# Recognizing a strand edge and its neighboring helices on an enoyl reductase domain protein

The edge of a β-strand offers hydrogen bonds that almost any extended peptide could satisfy. To recognize one particular edge, a binder must also fit its side chains to the surrounding surface. That is the problem posed here by an enoyl reductase (ER) domain-containing protein from Actinomycetes.

Target sequence: MAMAIAFSAYGGPDVLHPIDIDPPLAEAGQVRVRVKAAGVNPVDVKLRRGDFAATMPIKFPCRLGNEYAGIIDQVGDGVAGFVTGDEVLGSATGQAYAEYVLVNAADVVRKPADMPWTVAGGLPAVGQTAYTALRQIAVQPGDTVLIHAAAGGVGTMAVQLARLWGATVIGTASEHNHDYLRSLGAIPVAYGDGLVASQSPTRPRDRNGASA

Starting 64-residue minibinder: LRIRVRFRGDDDDDDGREPRPGERLYLVIGFEDPNFFKARRIYAKDPESAYRTLMASDDVVYYV

Predicted starting complex, target first:
């Protein structure tokens, strides 16, 4: 038997309870991953609380978790490039709060050896969001990309991807994170309610107003 | 990948106008949490103007 976490009524965290499930078996093209860490995200909390009940009815008991990091313990037929024992991470919609997930091998990413499990388990969501946003606006080499909240988990991924793709990156963050952003190759800024005149002690409006 | 999309002001997302003198193209992204973002291509005179344009807009919020 394998364990998963489920809820049988909307509510606070106390509605979560363990359930016994049959261990899933990897079919052709799949791997089974023994979960070492699963990401907890605002969408998980909202679903548990019933915030989506009117538009997305669910059947109880309902499982949670959309991202994982763990160790492959079973490889299905036809899978190339992965073996039992490989440390991996990825998305696993609705099944990650469990001892095992089944995922298509094509959707699996290797975890760097020096990355802690708790970091790896939270990486898929931030990585997918950063990638999707940059693809949505079609970043090209030579573009200037401005990223709000650039020192956060999603923001730092977006900075690194945009830099990799050849963009100049400007990132908003509090000042104590500015050296960190510089270390990632970004130009940090701290925008407030108005124009930040303290960045240059110049008096002429045409120099400040006409160009960066 | 599950997407919840709210479309508002498609003209704002498609800045079909030519840039004015002194304007540059900025690609501006705002992240709300690990699952939500808004993003636009904005002509502006400087990066702060582009930032404030995005932050003031009721842009499409993407859910990933």
């Amino acid at each position: 038997m394998a364990m998963a976490i489920a809820f049988s009524a909307y509510g606070g965290p106390d509605v979560l309870h363990p359930i016994d499930i049959d261990p899933p078996l990897a079919e052709a093209g799949q791997v089974r991953v023994r979960v070492k860490a699963a990401g907890v995200n605002p969408v998980d909390v909202k679903l548990r609380r019933g915030d989506f009940a009117a538009t997305m009815p669910i059947k109880f008991p309902c499982r949670l978790g959309n991202e994982y990091a763990g160790i492959i313990d079973q490889v299905g037929d036809g899978v190339a490039g992965f073996v039992t024992g490989d440390e991996v991470l990825g998305s696993a919609t609705g099944q990650a709060y469990a001892e095992y997930v089944l995922v298509n091998a094509a959707d699996v990413v290797r975890k760097p050896a020096d990355m802690p499990w708790t970091v790896a388990g939270g990486l898929p969501a931030v990585g997918q969001t950063a990638y999707t946003a940059l693809r949505q606006i079609a970043v090209q080499p030579g573009d200037t990309v401005l990223i709000h909240a650039a020192a956060g988990g999603v923001g730092t991924m977006a900075v690194q991807l945009a830099r990799l793709w050849g963009a100049t990156v400007i990132g908003t963050a509090s000042e104590h994170n500015h050296d960190y952003l510089r270390s990632l190759g970004a130009i940090p800024v701290a925008y407030g309610d108005g124009l930040v005149a303290s960045q240059s002690p110049t008096r002429p409006r045409d120099r400040n107003g006409a160009s960066a | 990948l599950r997407i919840r999309v709210r479309f508002r002001g498609d003209d704002d997302d498609d800045d079909g106008r030519e840039p004015r003198p002194g304007e540059r193209l900025y690609l501006v992204i705002g992240f709300e949490d690990p699952n939500f973002f808004k993003a636009r291509r904005i002509y502006a005179k400087d990066p702060e103007s582009a930032y404030r344009t995005l932050m003031a807009s009721d842009d499409v919020v993407y859910y990933v």

All structures and outcomes are computed, so statements about binding describe predicted interface quality, untested by experiment.

Initially, L27 and I29 of the binder's first strand form backbone hydrogen bonds with target T144, L146 and H148. A second strand, a helix and several loops add contacts around them. Each variant mutates the best binder so far, called the baseline.

## The second strand and the loops

The first variant combines I3R and R8P, at loop positions without steady target contact, with A39I, where the second strand's alanine only grazes target I137. The modelled interface improves, and this becomes the baseline. In a shifted pose, I39 packs against target Q136 and I137, P8 meets target T132, and the backbone of binder G9 and D10 hydrogen-bonds to Q136, although contact with target Y191 is lost. A larger nonpolar side chain and a stiffer loop may both contribute.

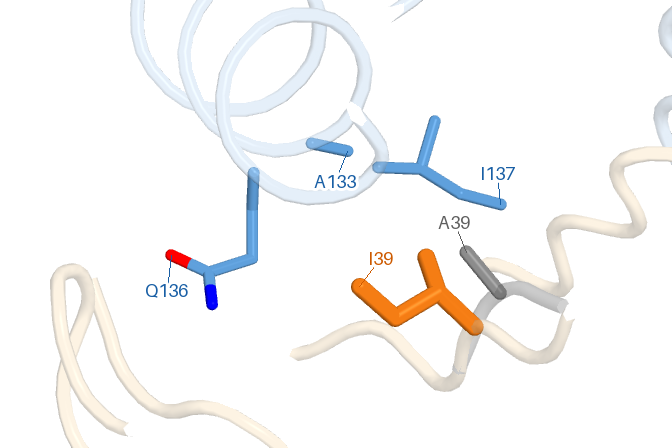
A39I beside target A133, Q136 and I137, with the old side chain gray, the new one orange and target residues blue. Each close-up shows one of several predicted models, with close polar atoms joined by dashes; the discussion ignores those that don't recur across predictions.

P8G removes the proline resting on target T132, N35H replaces a loop residue touching target V43, and M55E alters a helix residue currently without a steady partner. Together they are predicted to weaken binding. H35 adds target N41 and E55 hydrogen-bonds to target H148, but G8 disengages and the loop's bonds to target Q136 disappear. Glycine may leave the loop too flexible.

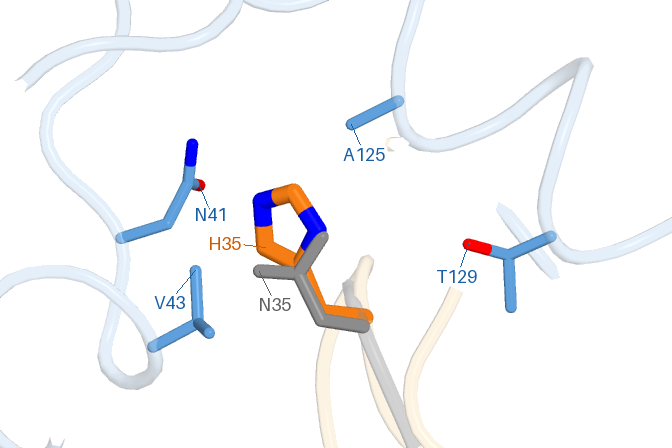
N35H with target N41, V43, A125 and T129.

P34V changes a loop proline that touches target N41 and P42 and bonds through its backbone to target T129. It comes with Y51L, replacing a helix tyrosine that hydrogen-bonds to target H148 and lies against it and L195. The pair is predicted to strengthen binding and is carried forward. L51 preserves the packing without the hydrogen bond, while V34 touches target N41 and A125. Binder N35 now bonds to target V43 and T129, and F36 reaches target P42, suggesting that the loop settles better without proline's constraint.

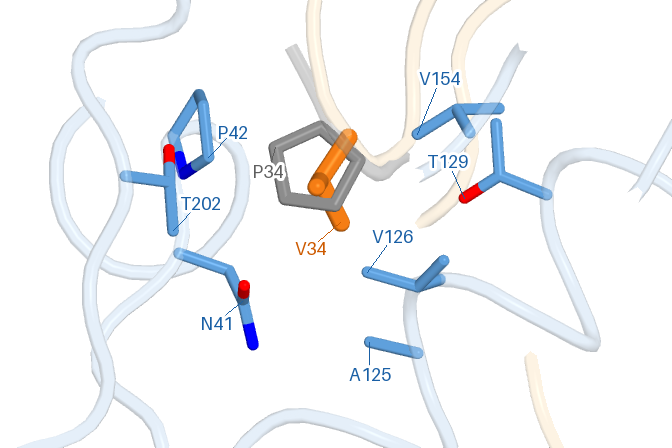
P34V among target N41, P42, A125, V126 and T129.

## The paired strand and its surroundings

I29M replaces a strand residue nestled against target A133, L134 and I137, while E48R changes a helix residue that brushes target G192, D193 and L195. The modelled interface deteriorates. M29 keeps the backbone pairing but trades target I137 for I147, and R48 bonds to the backbone of target A190. Branched isoleucine may suit this strand better than flexible methionine, though the charge reversal could also matter.

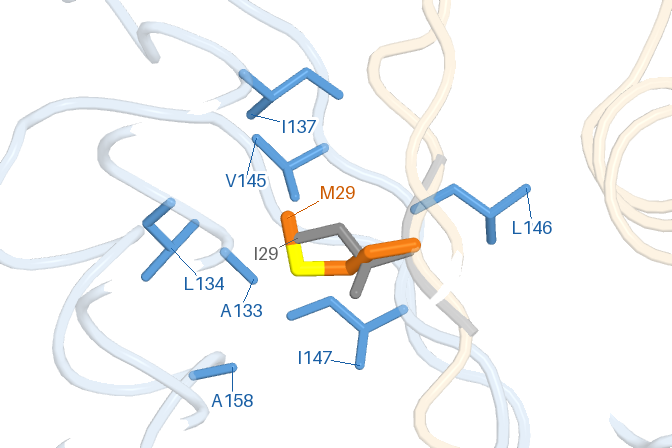
I29M with target A133, L134, I137 and I147.

D33Y, N35S and Y63Q replace, respectively, an aspartate against target P42, the asparagine bonded to target V43 and T129, and a loop tyrosine skimming V43. The combination is predicted to be severely damaging. The binder shifts, Y33 meets target R203, S35 loses both hydrogen bonds and Q63 finds no steady partner. Serine may be too short to bridge to target V43, and the bulky Y33 may displace the loop.

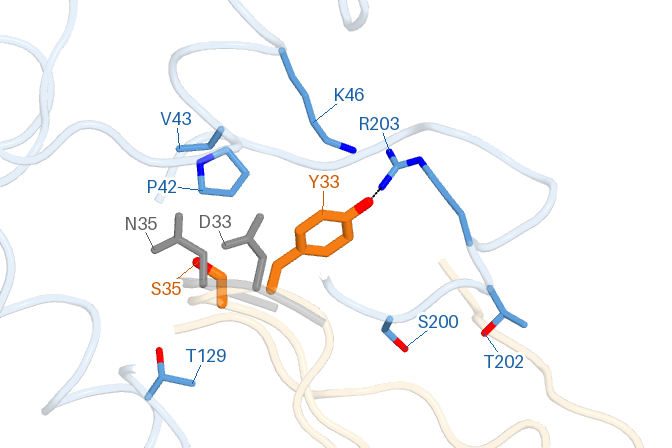
D33Y and N35S near target P42, V43, T129 and R203.

Binder F31 sits in a pocket lined by target T129, A130, A133, I147, V154, G155 and A158. F31G removes its ring, alongside L51E, at the contact with target H148 and L195, and V64I, where the terminal valine touches target V43. Predicted binding weakens sharply. The pose moves, and G31 and I64 make only glancing contact. E51 gains hydrogen bonds to target H148, T172 and G192, which probably cannot repay the cost of emptying a largely nonpolar pocket.

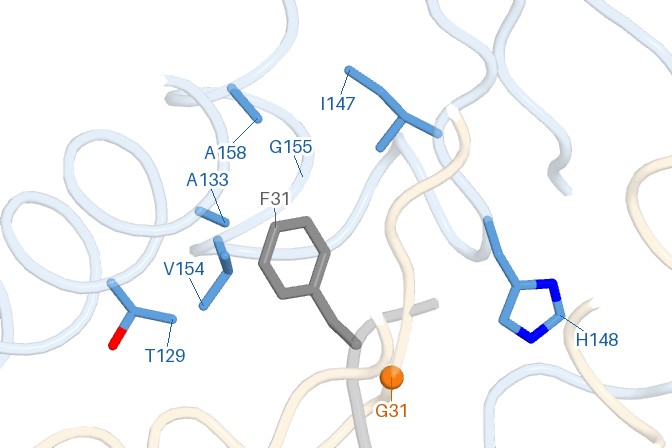
F31G with target T129, A133, I147, V154 and A158.

I39V shortens the side chain on target Q136 and I137, and Y63R replaces the tyrosine skimming target V43. The mutations are predicted to be tolerated, with no clear gain, so the baseline stands. V39 keeps both partners and adds target A133, while R63 lies against target V43 and F52. Either branched hydrophobic residue appears adequate at position 39.

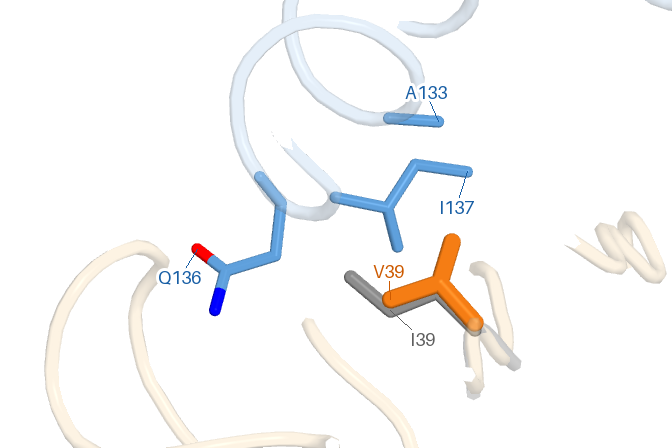
I39V beside target A133, Q136 and I137.

L25Y and R40Y alter strand residues in light contact with target T144 and I137, respectively, while F31Y adds a hydroxyl to the ring in the pocket. The modelled interface deteriorates badly, leaving no reliable pose from which to read contacts. Burying a hydroxyl without a partner is one plausible cause.

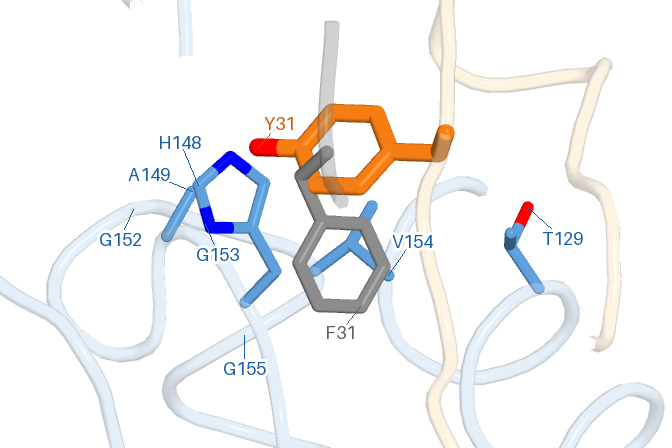
F31Y near target T129, H148, V154 and G155.

Binder L27 packs among target I137, V139, D143 and V145. L27S is joined on the same strand by G30N, where glycine grazes target H148, and D33L, at the contact with target P42. This variant is predicted to weaken binding greatly and cannot be placed with confidence. Serine may give up nonpolar packing that supports the paired backbone, and asparagine may crowd position 30.

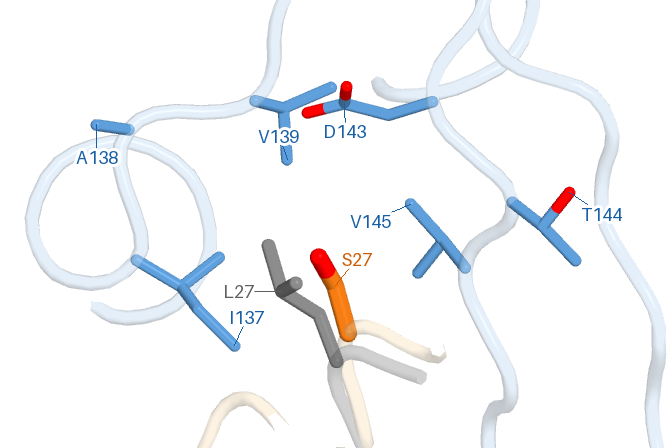
L27S with target I137, V139, D143 and V145.

F31I puts an aliphatic residue in place of the pocket's ring, L51A trims the leucine on target H148 and L195, and R4K changes a loop residue with no steady contact. The set is predicted to be damaging. Of those partners, I31 retains only target V154 and A51 only target L195. Hydrophobicity alone seems insufficient when side chains lack the size and shape to fill the space.

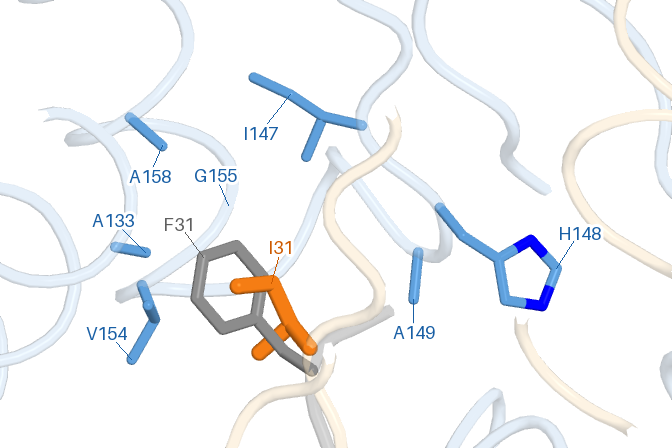
F31I among target A133, I147, V154 and A158.

## Nonpolar contacts on both faces of the sheet

L27F enlarges the leucine beside target I137, V139 and V145. With it come F37L, replacing a second-strand ring on target T132 and A133, and A50N, where the helix brushes target L146. Predicted binding is much weaker, and no dependable pose emerges. The site around position 27 may be too tight for a ring, but either companion mutation could be responsible.

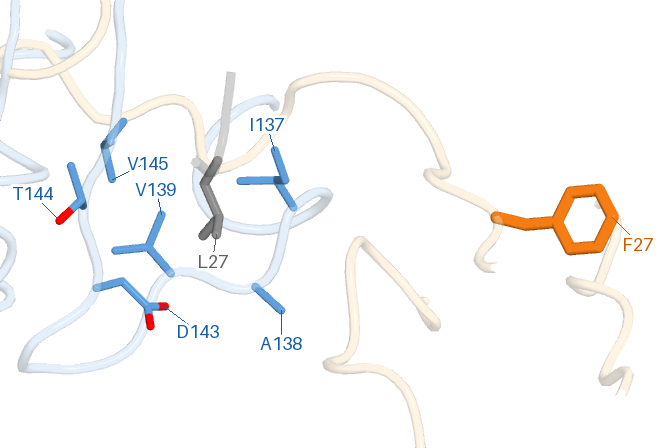
L27F, laid onto the earlier design's pose, with target I137, V139, D143 and V145.

L27E puts a carboxylate in that same leucine's place, while P47K replaces a helix proline resting on target L146 and I170. The pair is predicted to be highly damaging, and the binder's placement becomes uncertain. Both charges would probably have to shed water against nonpolar surfaces, and target D143 might also repel E27.

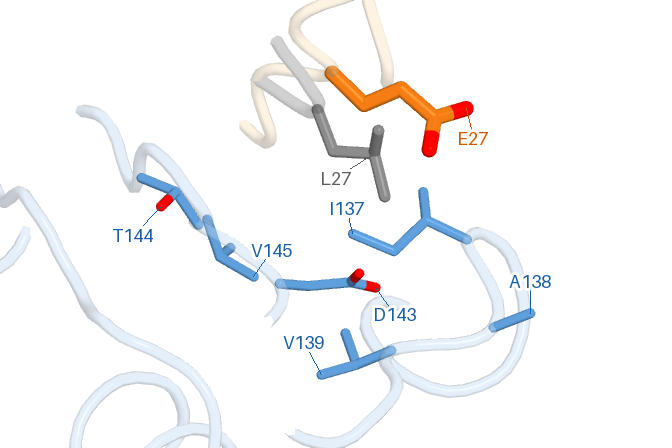
L27E near target I137, V139, D143 and V145.

V28T adds polarity where the first strand packs on target L146, and I39Q does so where the second meets target Q136 and I137. The modelled interface deteriorates greatly, with no credible pose. Threonine nearly matches valine in shape, so lost nonpolar character is a reasonable explanation, although its effect cannot be separated from glutamine's.

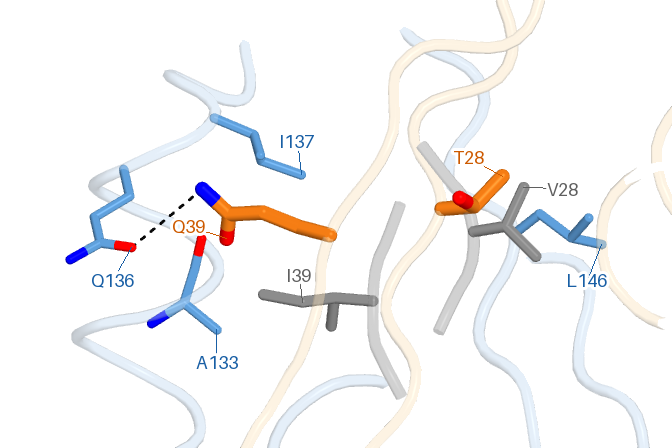
I39Q and V28T with target A133, Q136, I137 and L146.

F31W enlarges the ring in the pocket, F37L removes the ring on target T132 and A133, and L25M changes a residue just touching target T144. The variant is predicted to weaken binding severely and has no trustworthy pose. Tryptophan may overfill the pocket, but F37L has now appeared in two strongly disfavored variants and is also suspect.

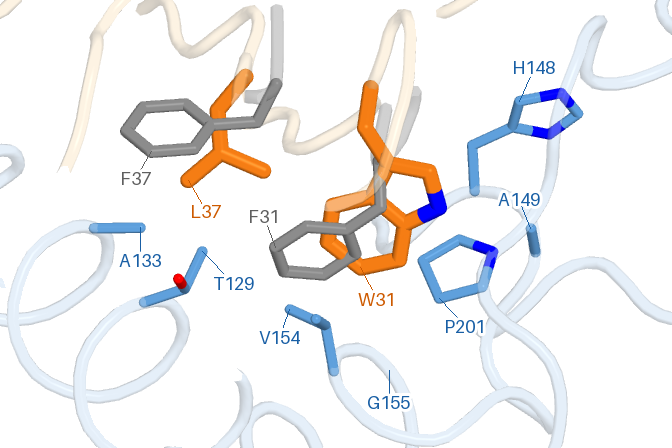
F31W and F37L near target T129, A133, H148 and V154.

## The N-terminal loop

F7P and D12V change loop residues without steady contacts, and D13P replaces an aspartate that grazes target Q136. The combination is predicted to be advantageous and becomes the baseline. V12 packs against target I137, the backbone of binder D11 bonds to target Q136, and binder V64 meets target T132. Neither proline makes steady contact, so any benefit from them may come from restricting the loop's shape.

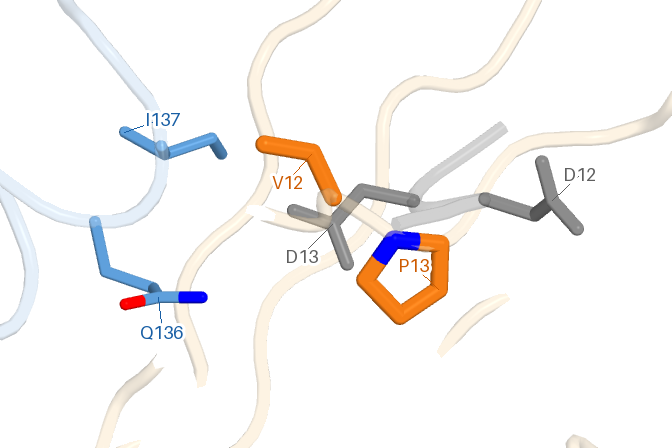
D12V and D13P beside target Q136 and I137, with the old binder laid onto the new pose.

## What the target asks of a binder

The best design carries I3R, F7P, R8P, D12V, D13P, P34V, A39I and Y51L. Its interface is confidently predicted and far better in the model than the starting one.

Final sequence: LRRRVRPPGDDVPDDGREPRPGERLYLVIGFEDVNFFKIRRIYAKDPESALRTLMASDDVVYYV

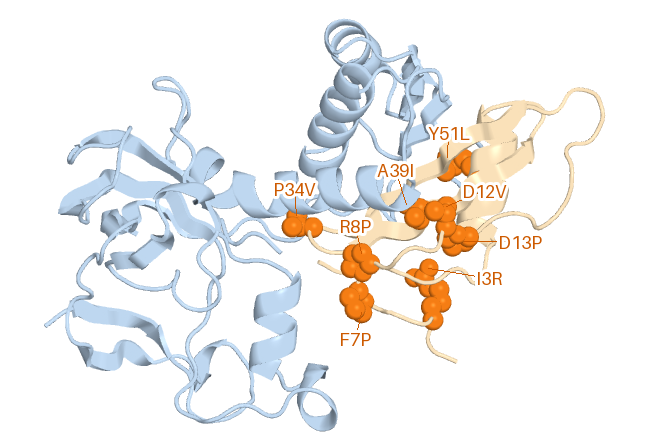
The final complex, with the target pale blue, the binder pale orange and side chains that differ from the start as orange spheres.

The predictions favor a binder strand paired with target T144, L146 and H148, carrying leucine at 27, valine at 28, isoleucine at 29 and phenylalanine in the pocket at 31. Along the target helix from T132 to I137, they favor binder F37, isoleucine or valine at 39, and a proline-containing loop that offers P8 and V12 for packing and its backbone to target Q136. Binder V34 and the hydrogen-bonding N35 suit the region near target V43, A125 and T129, while P47 and L51 supply nonpolar contacts from the binder's helix.

The models disfavor variants that shrink, enlarge or add polarity to binder positions 27 and 31, put polar groups on the nonpolar contacts at 28, 39 and 47, or lose the loops' hydrogen bonds. Because every variant combines mutations, these preferences remain inferences about individual residues.